The target, a bacterial TfoX/Sxy family protein: MPYNEALAEKVRRALAGTEGLTEKKMFGGVAFLVDGAMCVGVDKDDLIVRCAKEETDALLAQEGVREFDLYGGRPMKGWLLLGPEATGTAAGFTAWIDFARGQALRPQKSAGRRPKTP

The starting antibody Fv: VH: EVQLVESGGGLVQPGGSLRLSCAASGFTYIINPMHWVRQAPGKGLEWVASIGYYAGFAYYADSVKGRFTISADTSKNTAYLQMNSLRAEDTAVYYCARANIKKGSLYWGQGTLVTVSS VL: DIQMTQSPSSLSASVGDRVTITCRASQSTDNPVAWYQQKPGKAPKLLIYSDTTLQSGVPSRFSGSRSGTDFTLTISSLQPEDFATYYCQQHYDGSITFGQGTKVEIK

The site is largely helical, taking in E55 to L59 and A90 to L105, with loop residues such as Q62, E63, T89 and R106 alongside. It offers small alanines, the aromatics W96 and F99, and several charges. Antibody residues always carry VH or VL and are numbered sequentially along each chain; all other residues are the target's. Every structure and binding outcome here is computed, not measured.

## VH 55 in CDR-H2

Does VH A55→K sacrifice binding strength? Yes, strength is predicted to fall. The alanine only grazes R106, and the lysine finds no lasting partner. A positive charge near that arginine may be unhelpful in this setting, but the contacts leave the cause open. The starting design remains the running best.

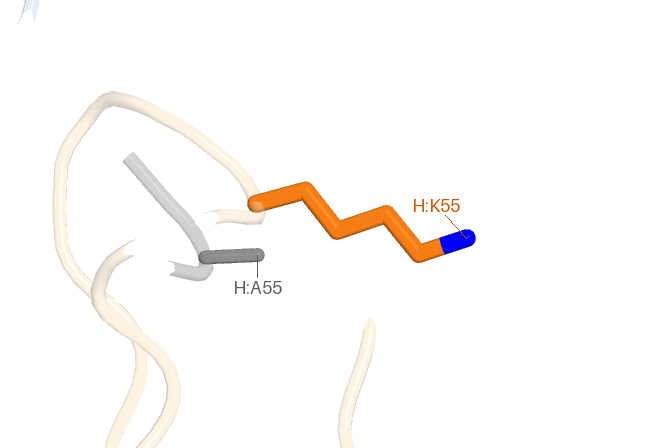
VH A55→K, with the old side chain gray and the new one orange; target residues, blue in these close-ups, are too distant to appear here. Only one of the repeated predictions is pictured each time, with dashes for its possible hydrogen bonds; the description keeps to bonds found in a majority of the models.

## VH 30 in CDR-H1

Is the VH I30→Y variant worth pursuing for binding? Not for binding, which is predicted to stay about the same. The isoleucine rests against L59 and hydrogen-bonds to Q62 through its backbone, while the bulkier tyrosine merely brushes Q62. The antibody repositions, and VH Y59 stops leaning on D98. These losses carry no evident cost, and the replacement is dropped.

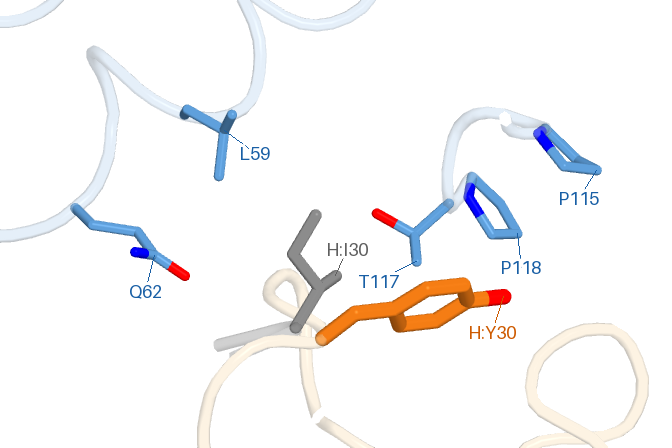
VH I30→Y with target residues including L59 and Q62.

## Both CDR3 loops and CDR-L1

Would VH I101→V / VL P32→D / VL H91→V be considered affinity-maturing? No, predicted affinity stays flat. VH V101 keeps the backbone hydrogen bond to T89 and the fit against A91 and G92, which suggests that isoleucine's extra carbon is dispensable. As the pose adjusts, VL 32 trades T89 for a faint touch on A90, and VL 91 lets go of A90 and A91. None of the replacements is kept.

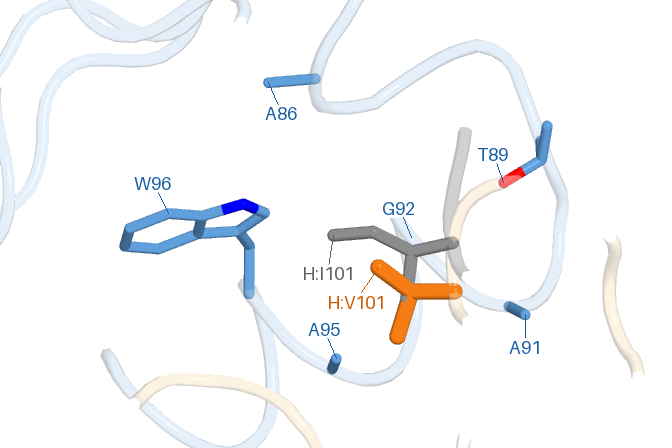
VH I101→V with T89, A91, G92 and neighboring target residues.

## VH 32 and 104

Hypothetically, would VH N32→Y / VH G104→D make this binder worse or better? Better, by prediction. The glycine hardly reaches T89 and A91, whereas the aspartate nestles against T89 and A90 and hydrogen-bonds to the backbone of A90 and A91. Backbone NH groups at the start of a helix are natural partners for a carboxylate, a plausible source of the gain.

VH Y32 adds only a glancing contact with Q62 where the asparagine had none, though the two replacements are not tested apart. The antibody resettles, loosening VH Y59 from D98 and VH K102 from E63. This candidate becomes the running best.

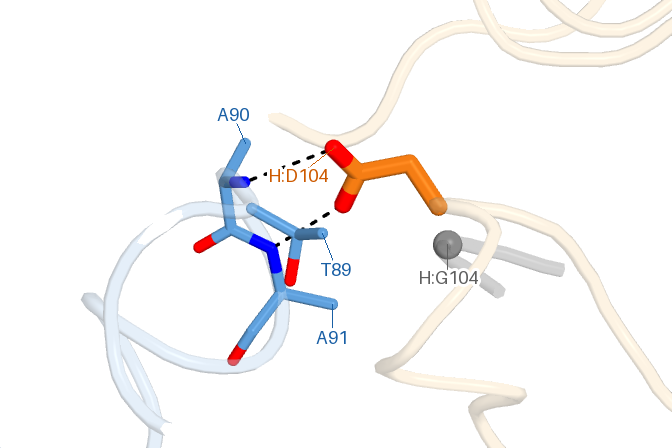
VH G104→D with T89, A90 and A91.

## VH 30, 32 and 54

Is binding gained or reduced with VH I30→L / VH Y32→F / VH Y54→Q? Neither; the prediction is about level. VH L30 holds L59 and adds A58, and VH F32 skims Q62 just as the tyrosine does. VH Q54 retains a hydrogen bond to R106 but gives up the ring's packing against G102, Q103 and R106 and its bond to Q103. Small gains and losses may cancel. The running best stands.

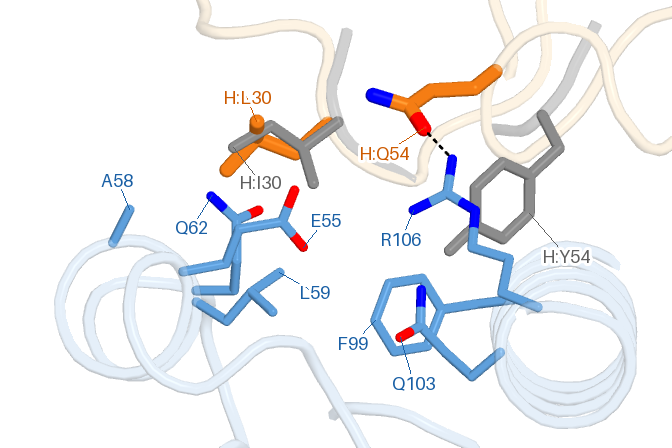
VH Y54→Q and VH I30→L with target residues including A58, L59, Q103 and R106.

## VL 31 in CDR-L1

Up, down, or flat: binding after VL N31→H? Flat, in the model. Both side chains lie against A90, whose methyl group offers a polar residue nothing to bond with. VH Y53 picks up contact with E55, to no clear benefit, and the asparagine stays.

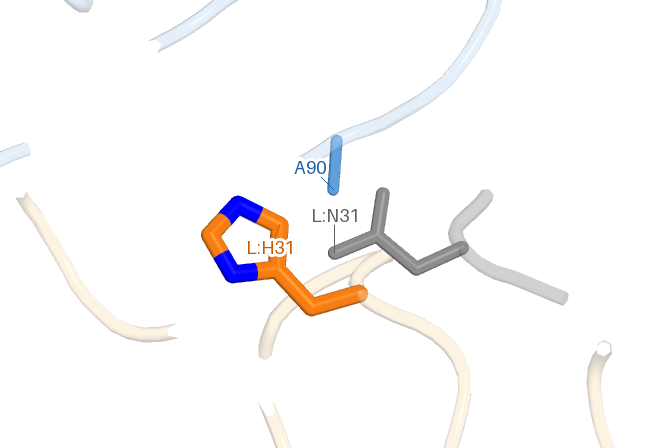
VL N31→H beside A90.

## VH 29, 31 and 55

Does VH Y29→E / VH I31→V / VH A55→K sacrifice binding strength? No, predicted strength improves. VH Y29 has no stable contact in the running best, but the glutamate settles against Q62. The shorter VH V31 leaves L59, keeps W96 and F99, and adds A95 and a backbone hydrogen bond to Q62. A smaller hydrophobic residue may let this loop sit closer.

VH K55, like the alanine, has no steady partner. Since it was unfavorable alone, the CDR-H1 replacements are the likelier contributors. All three are carried forward.

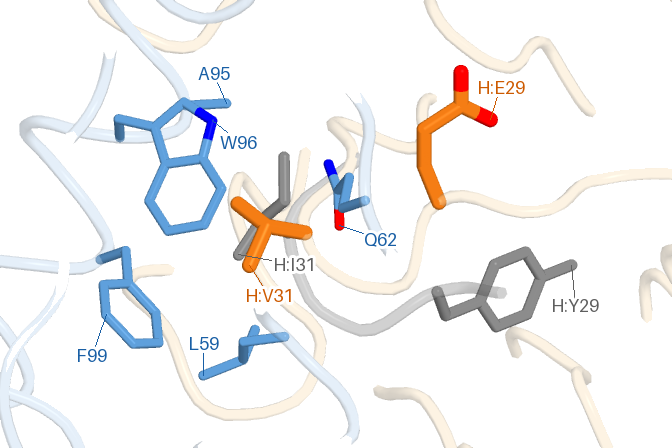
VH I31→V and VH Y29→E with L59, Q62, A95, W96 and F99.

## VH 31, 52 and 104

Is the VH V31→F / VH G52→D / VH D104→N variant worth pursuing for binding? No, it is predicted to bind far worse. The complex cannot be placed reliably, so any explanation rests on the old contacts. Phenylalanine may overfill the valine's space by A95, W96 and F99. VH G52 lies near D98, which could repel an aspartate, and VH N104 lacks the charge that faced the backbone of A90 and A91. Any of these could matter, and all are discarded.

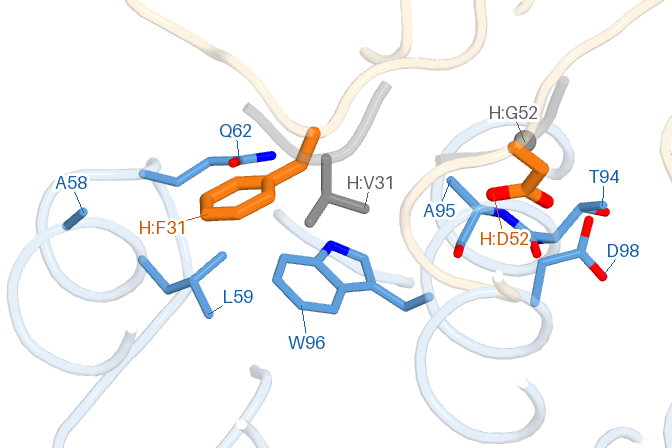
VH V31→F and VH G52→D laid onto the earlier design's pose, with target residues including A95, W96 and D98.

## VH 33 in CDR-H1

Would VH P33→H be considered an affinity-maturing change? Yes, affinity matures in the prediction. Proline touches only A95. Histidine spreads across T94, A95 and D98 and hydrogen-bonds to D98, which a proline side chain cannot do.

CDR-H2 responds too: the backbones of VH K55 and VH G56 now bond to R106, and that of VH F57 to D98, while VH Y53 leaves F99. This single replacement earns the credit, probably through both its own contacts and the reseated loop, and it joins the running best.

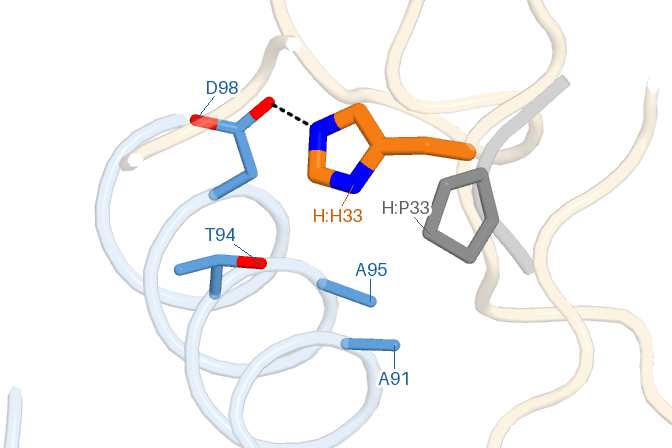
VH P33→H with A91, T94, A95 and D98.

## VL 92 in CDR-L3

Hypothetically, would VL Y92→E make this binder worse or better? Neither, as modelled. The tyrosine has no consistent contact, and the glutamate just brushes T94, apparently too lightly to matter. The tyrosine is retained.

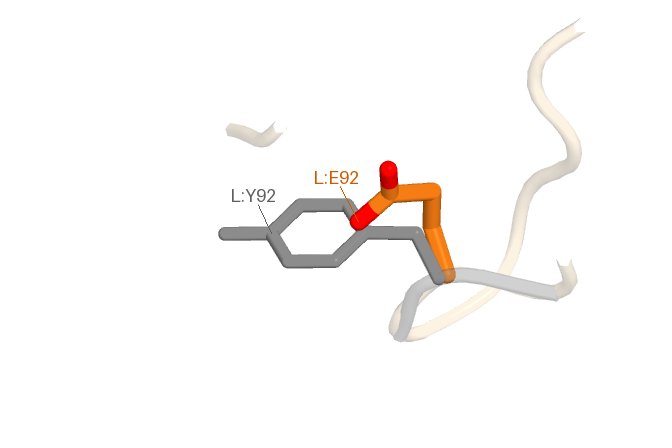
VL Y92→E, with no target residue near enough to draw.

## VL 52 in CDR-L2

Is binding gained or reduced with VL T52→S? Neither; predicted binding is essentially unchanged. Neither residue engages the target, so removing a methyl group has little to disturb. The replacement is not adopted.

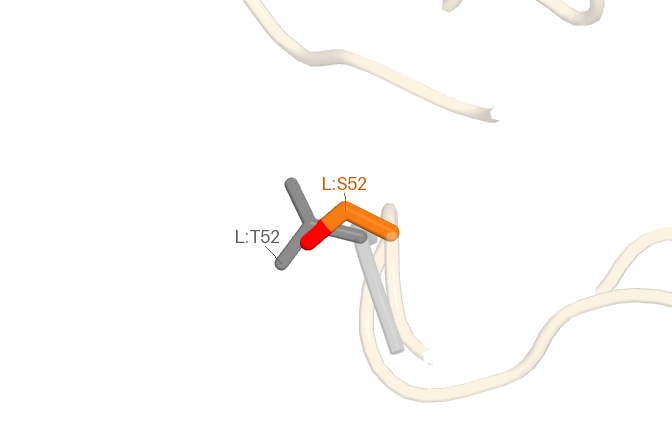
VL T52→S, with no target residue within drawing range.

## VH 31, 54 and 57

Up, down, or flat: binding after VH V31→T / VH Y54→R / VH F57→W? Down, by prediction. The more polar VH T31 adds a hydrogen bond to Q62 but loses F99. In the running best, VH Y54 bonds to E55 and lies against E55, L59 and F99; arginine keeps only E55, through a salt bridge. VH W57 holds R101 and leans on D98 and L105, but surrenders G102, R106, P115 and the backbone bond to D98.

VH Y53 returns to F99, yet the salt bridge from VH K55 to E55 and the loop's backbone bonds to R106 disappear. The cost may be shared among the replacements, and none is kept.

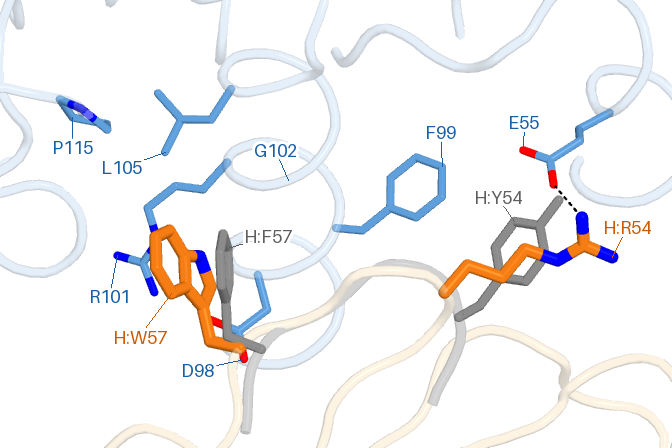
VH F57→W and VH Y54→R with target residues including E55, D98, F99, R101 and L105.

## VH 30, 59 and 101

Does VH I30→H / VH Y59→L / VH I101→R sacrifice binding strength? Yes, the modelled strength drops. VH Y59 rests on D98 and hydrogen-bonds to D98 and R101, and leucine, with no hydroxyl, loses all of this. VH H30 keeps the backbone bond to Q62 but moves its side chain from L59 to Q62, while VH E29 loses its contact there. VH R101 preserves the isoleucine's contacts. The missing tyrosine is a reasonable suspect, though it is not isolated. The running best is unchanged.

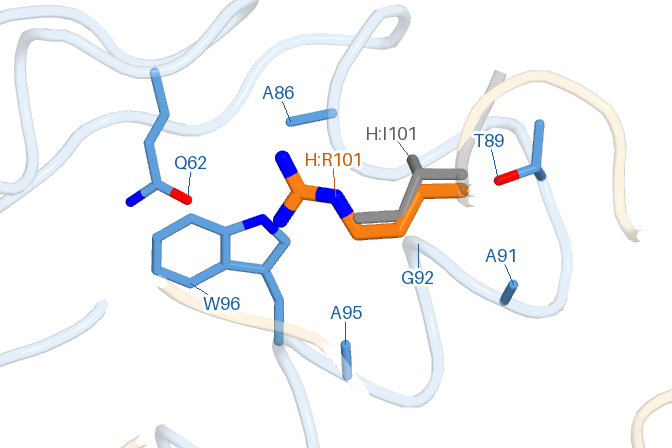
VH I101→R with T89, A91, G92 and nearby target residues.

## VH 54 in CDR-H2

Is VH Y54→R alone worth pursuing for binding? Not for binding; the prediction is about even. Arginine exchanges the tyrosine's hydrogen bond and hydrophobic contacts for a salt bridge to E55. The pose moves, breaking the links from VH K55 to E55, VH G56 to R106 and VH F57 to D98. The new charge pair may compensate, which suggests that the earlier decline with this arginine involved VH T31 or VH W57. The tyrosine stays.

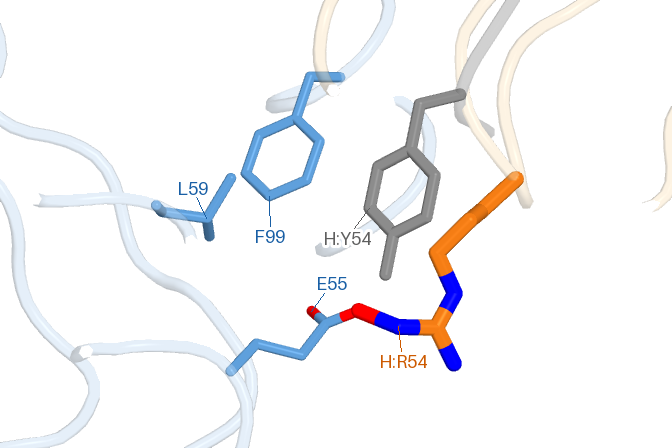
VH Y54→R with E55, L59 and F99.

## VH 31, 54 and 104

Would VH V31→S / VH Y54→S / VH D104→E be considered affinity-maturing? No, predicted affinity erodes sharply. VH S31 still bonds to Q62 and touches W96, but abandons A95 and F99. VH S54 loses E55, L59 and F99 and scarcely reaches G102. VH E104 reproduces the aspartate's contacts, so the small, polar serines look more responsible.

As the antibody shifts, VH Y53 meets F99 and VH F57 meets L105, but the VH K55 salt bridge and the backbone bonds to R106 are lost. The candidate is set aside.

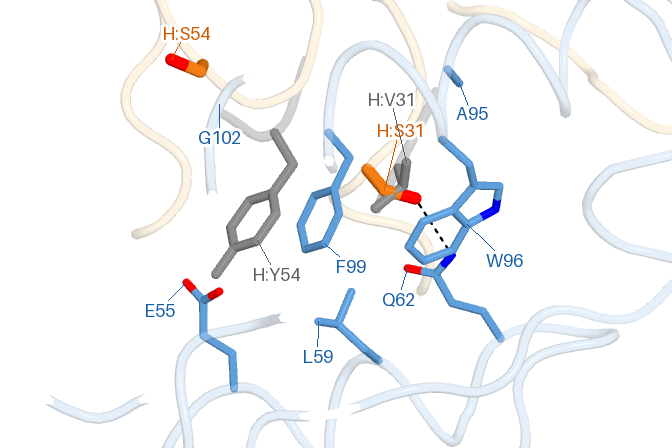
VH V31→S and VH Y54→S with target residues including E55, L59, A95, W96 and F99.

## What the target favors

The best design overall carries VH Y29→E / I31→V / N32→Y / P33→H / A55→K / G104→D. It is predicted to bind far better than the start, with a confidently modelled interface.

Its sequence: VH: EVQLVESGGGLVQPGGSLRLSCAASGFTEIVYHMHWVRQAPGKGLEWVASIGYYKGFAYYADSVKGRFTISADTSKNTAYLQMNSLRAEDTAVYYCARANIKKDSLYWGQGTLVTVSS VL: DIQMTQSPSSLSASVGDRVTITCRASQSTDNPVAWYQQKPGKAPKLLIYSDTTLQSGVPSRFSGSRSGTDFTLTISSLQPEDFATYYCQQHYDGSITFGQGTKVEIK

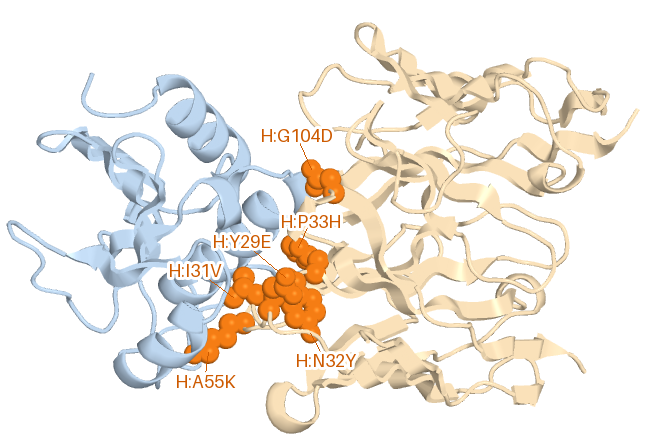
The final complex, with the target pale blue, the binder pale orange and side chains that differ from the start as orange spheres.

The predictions favor an interface carried mainly by VH. They favor a compact hydrophobic residue at VH 31 against A95, W96 and F99, histidine at VH 33 bonding to D98, and aspartate at VH 104 facing the backbone of A90 and A91. Of these, only the histidine's benefit is isolated.

Around that core, the favored design has VH E29 against Q62, VH F57 along R101 and G102, and VH Y59 bonding to D98 and R101. VH 54 seems to need a side chain long enough to reach a polar partner, with tyrosine, arginine and glutamine all appearing in tolerated candidates. VH K55 pairs with E55 here, though it is unfavorable alone in the starting design. The VL replacements tried make little difference.

The predictions discourage bulky or polar residues at VH 31, acid at VH 52 near D98, serine at VH 54, tryptophan at VH 57, leucine at VH 59 and loss of the charge at VH 104. Each of these cautions comes from combined replacements and remains an inference.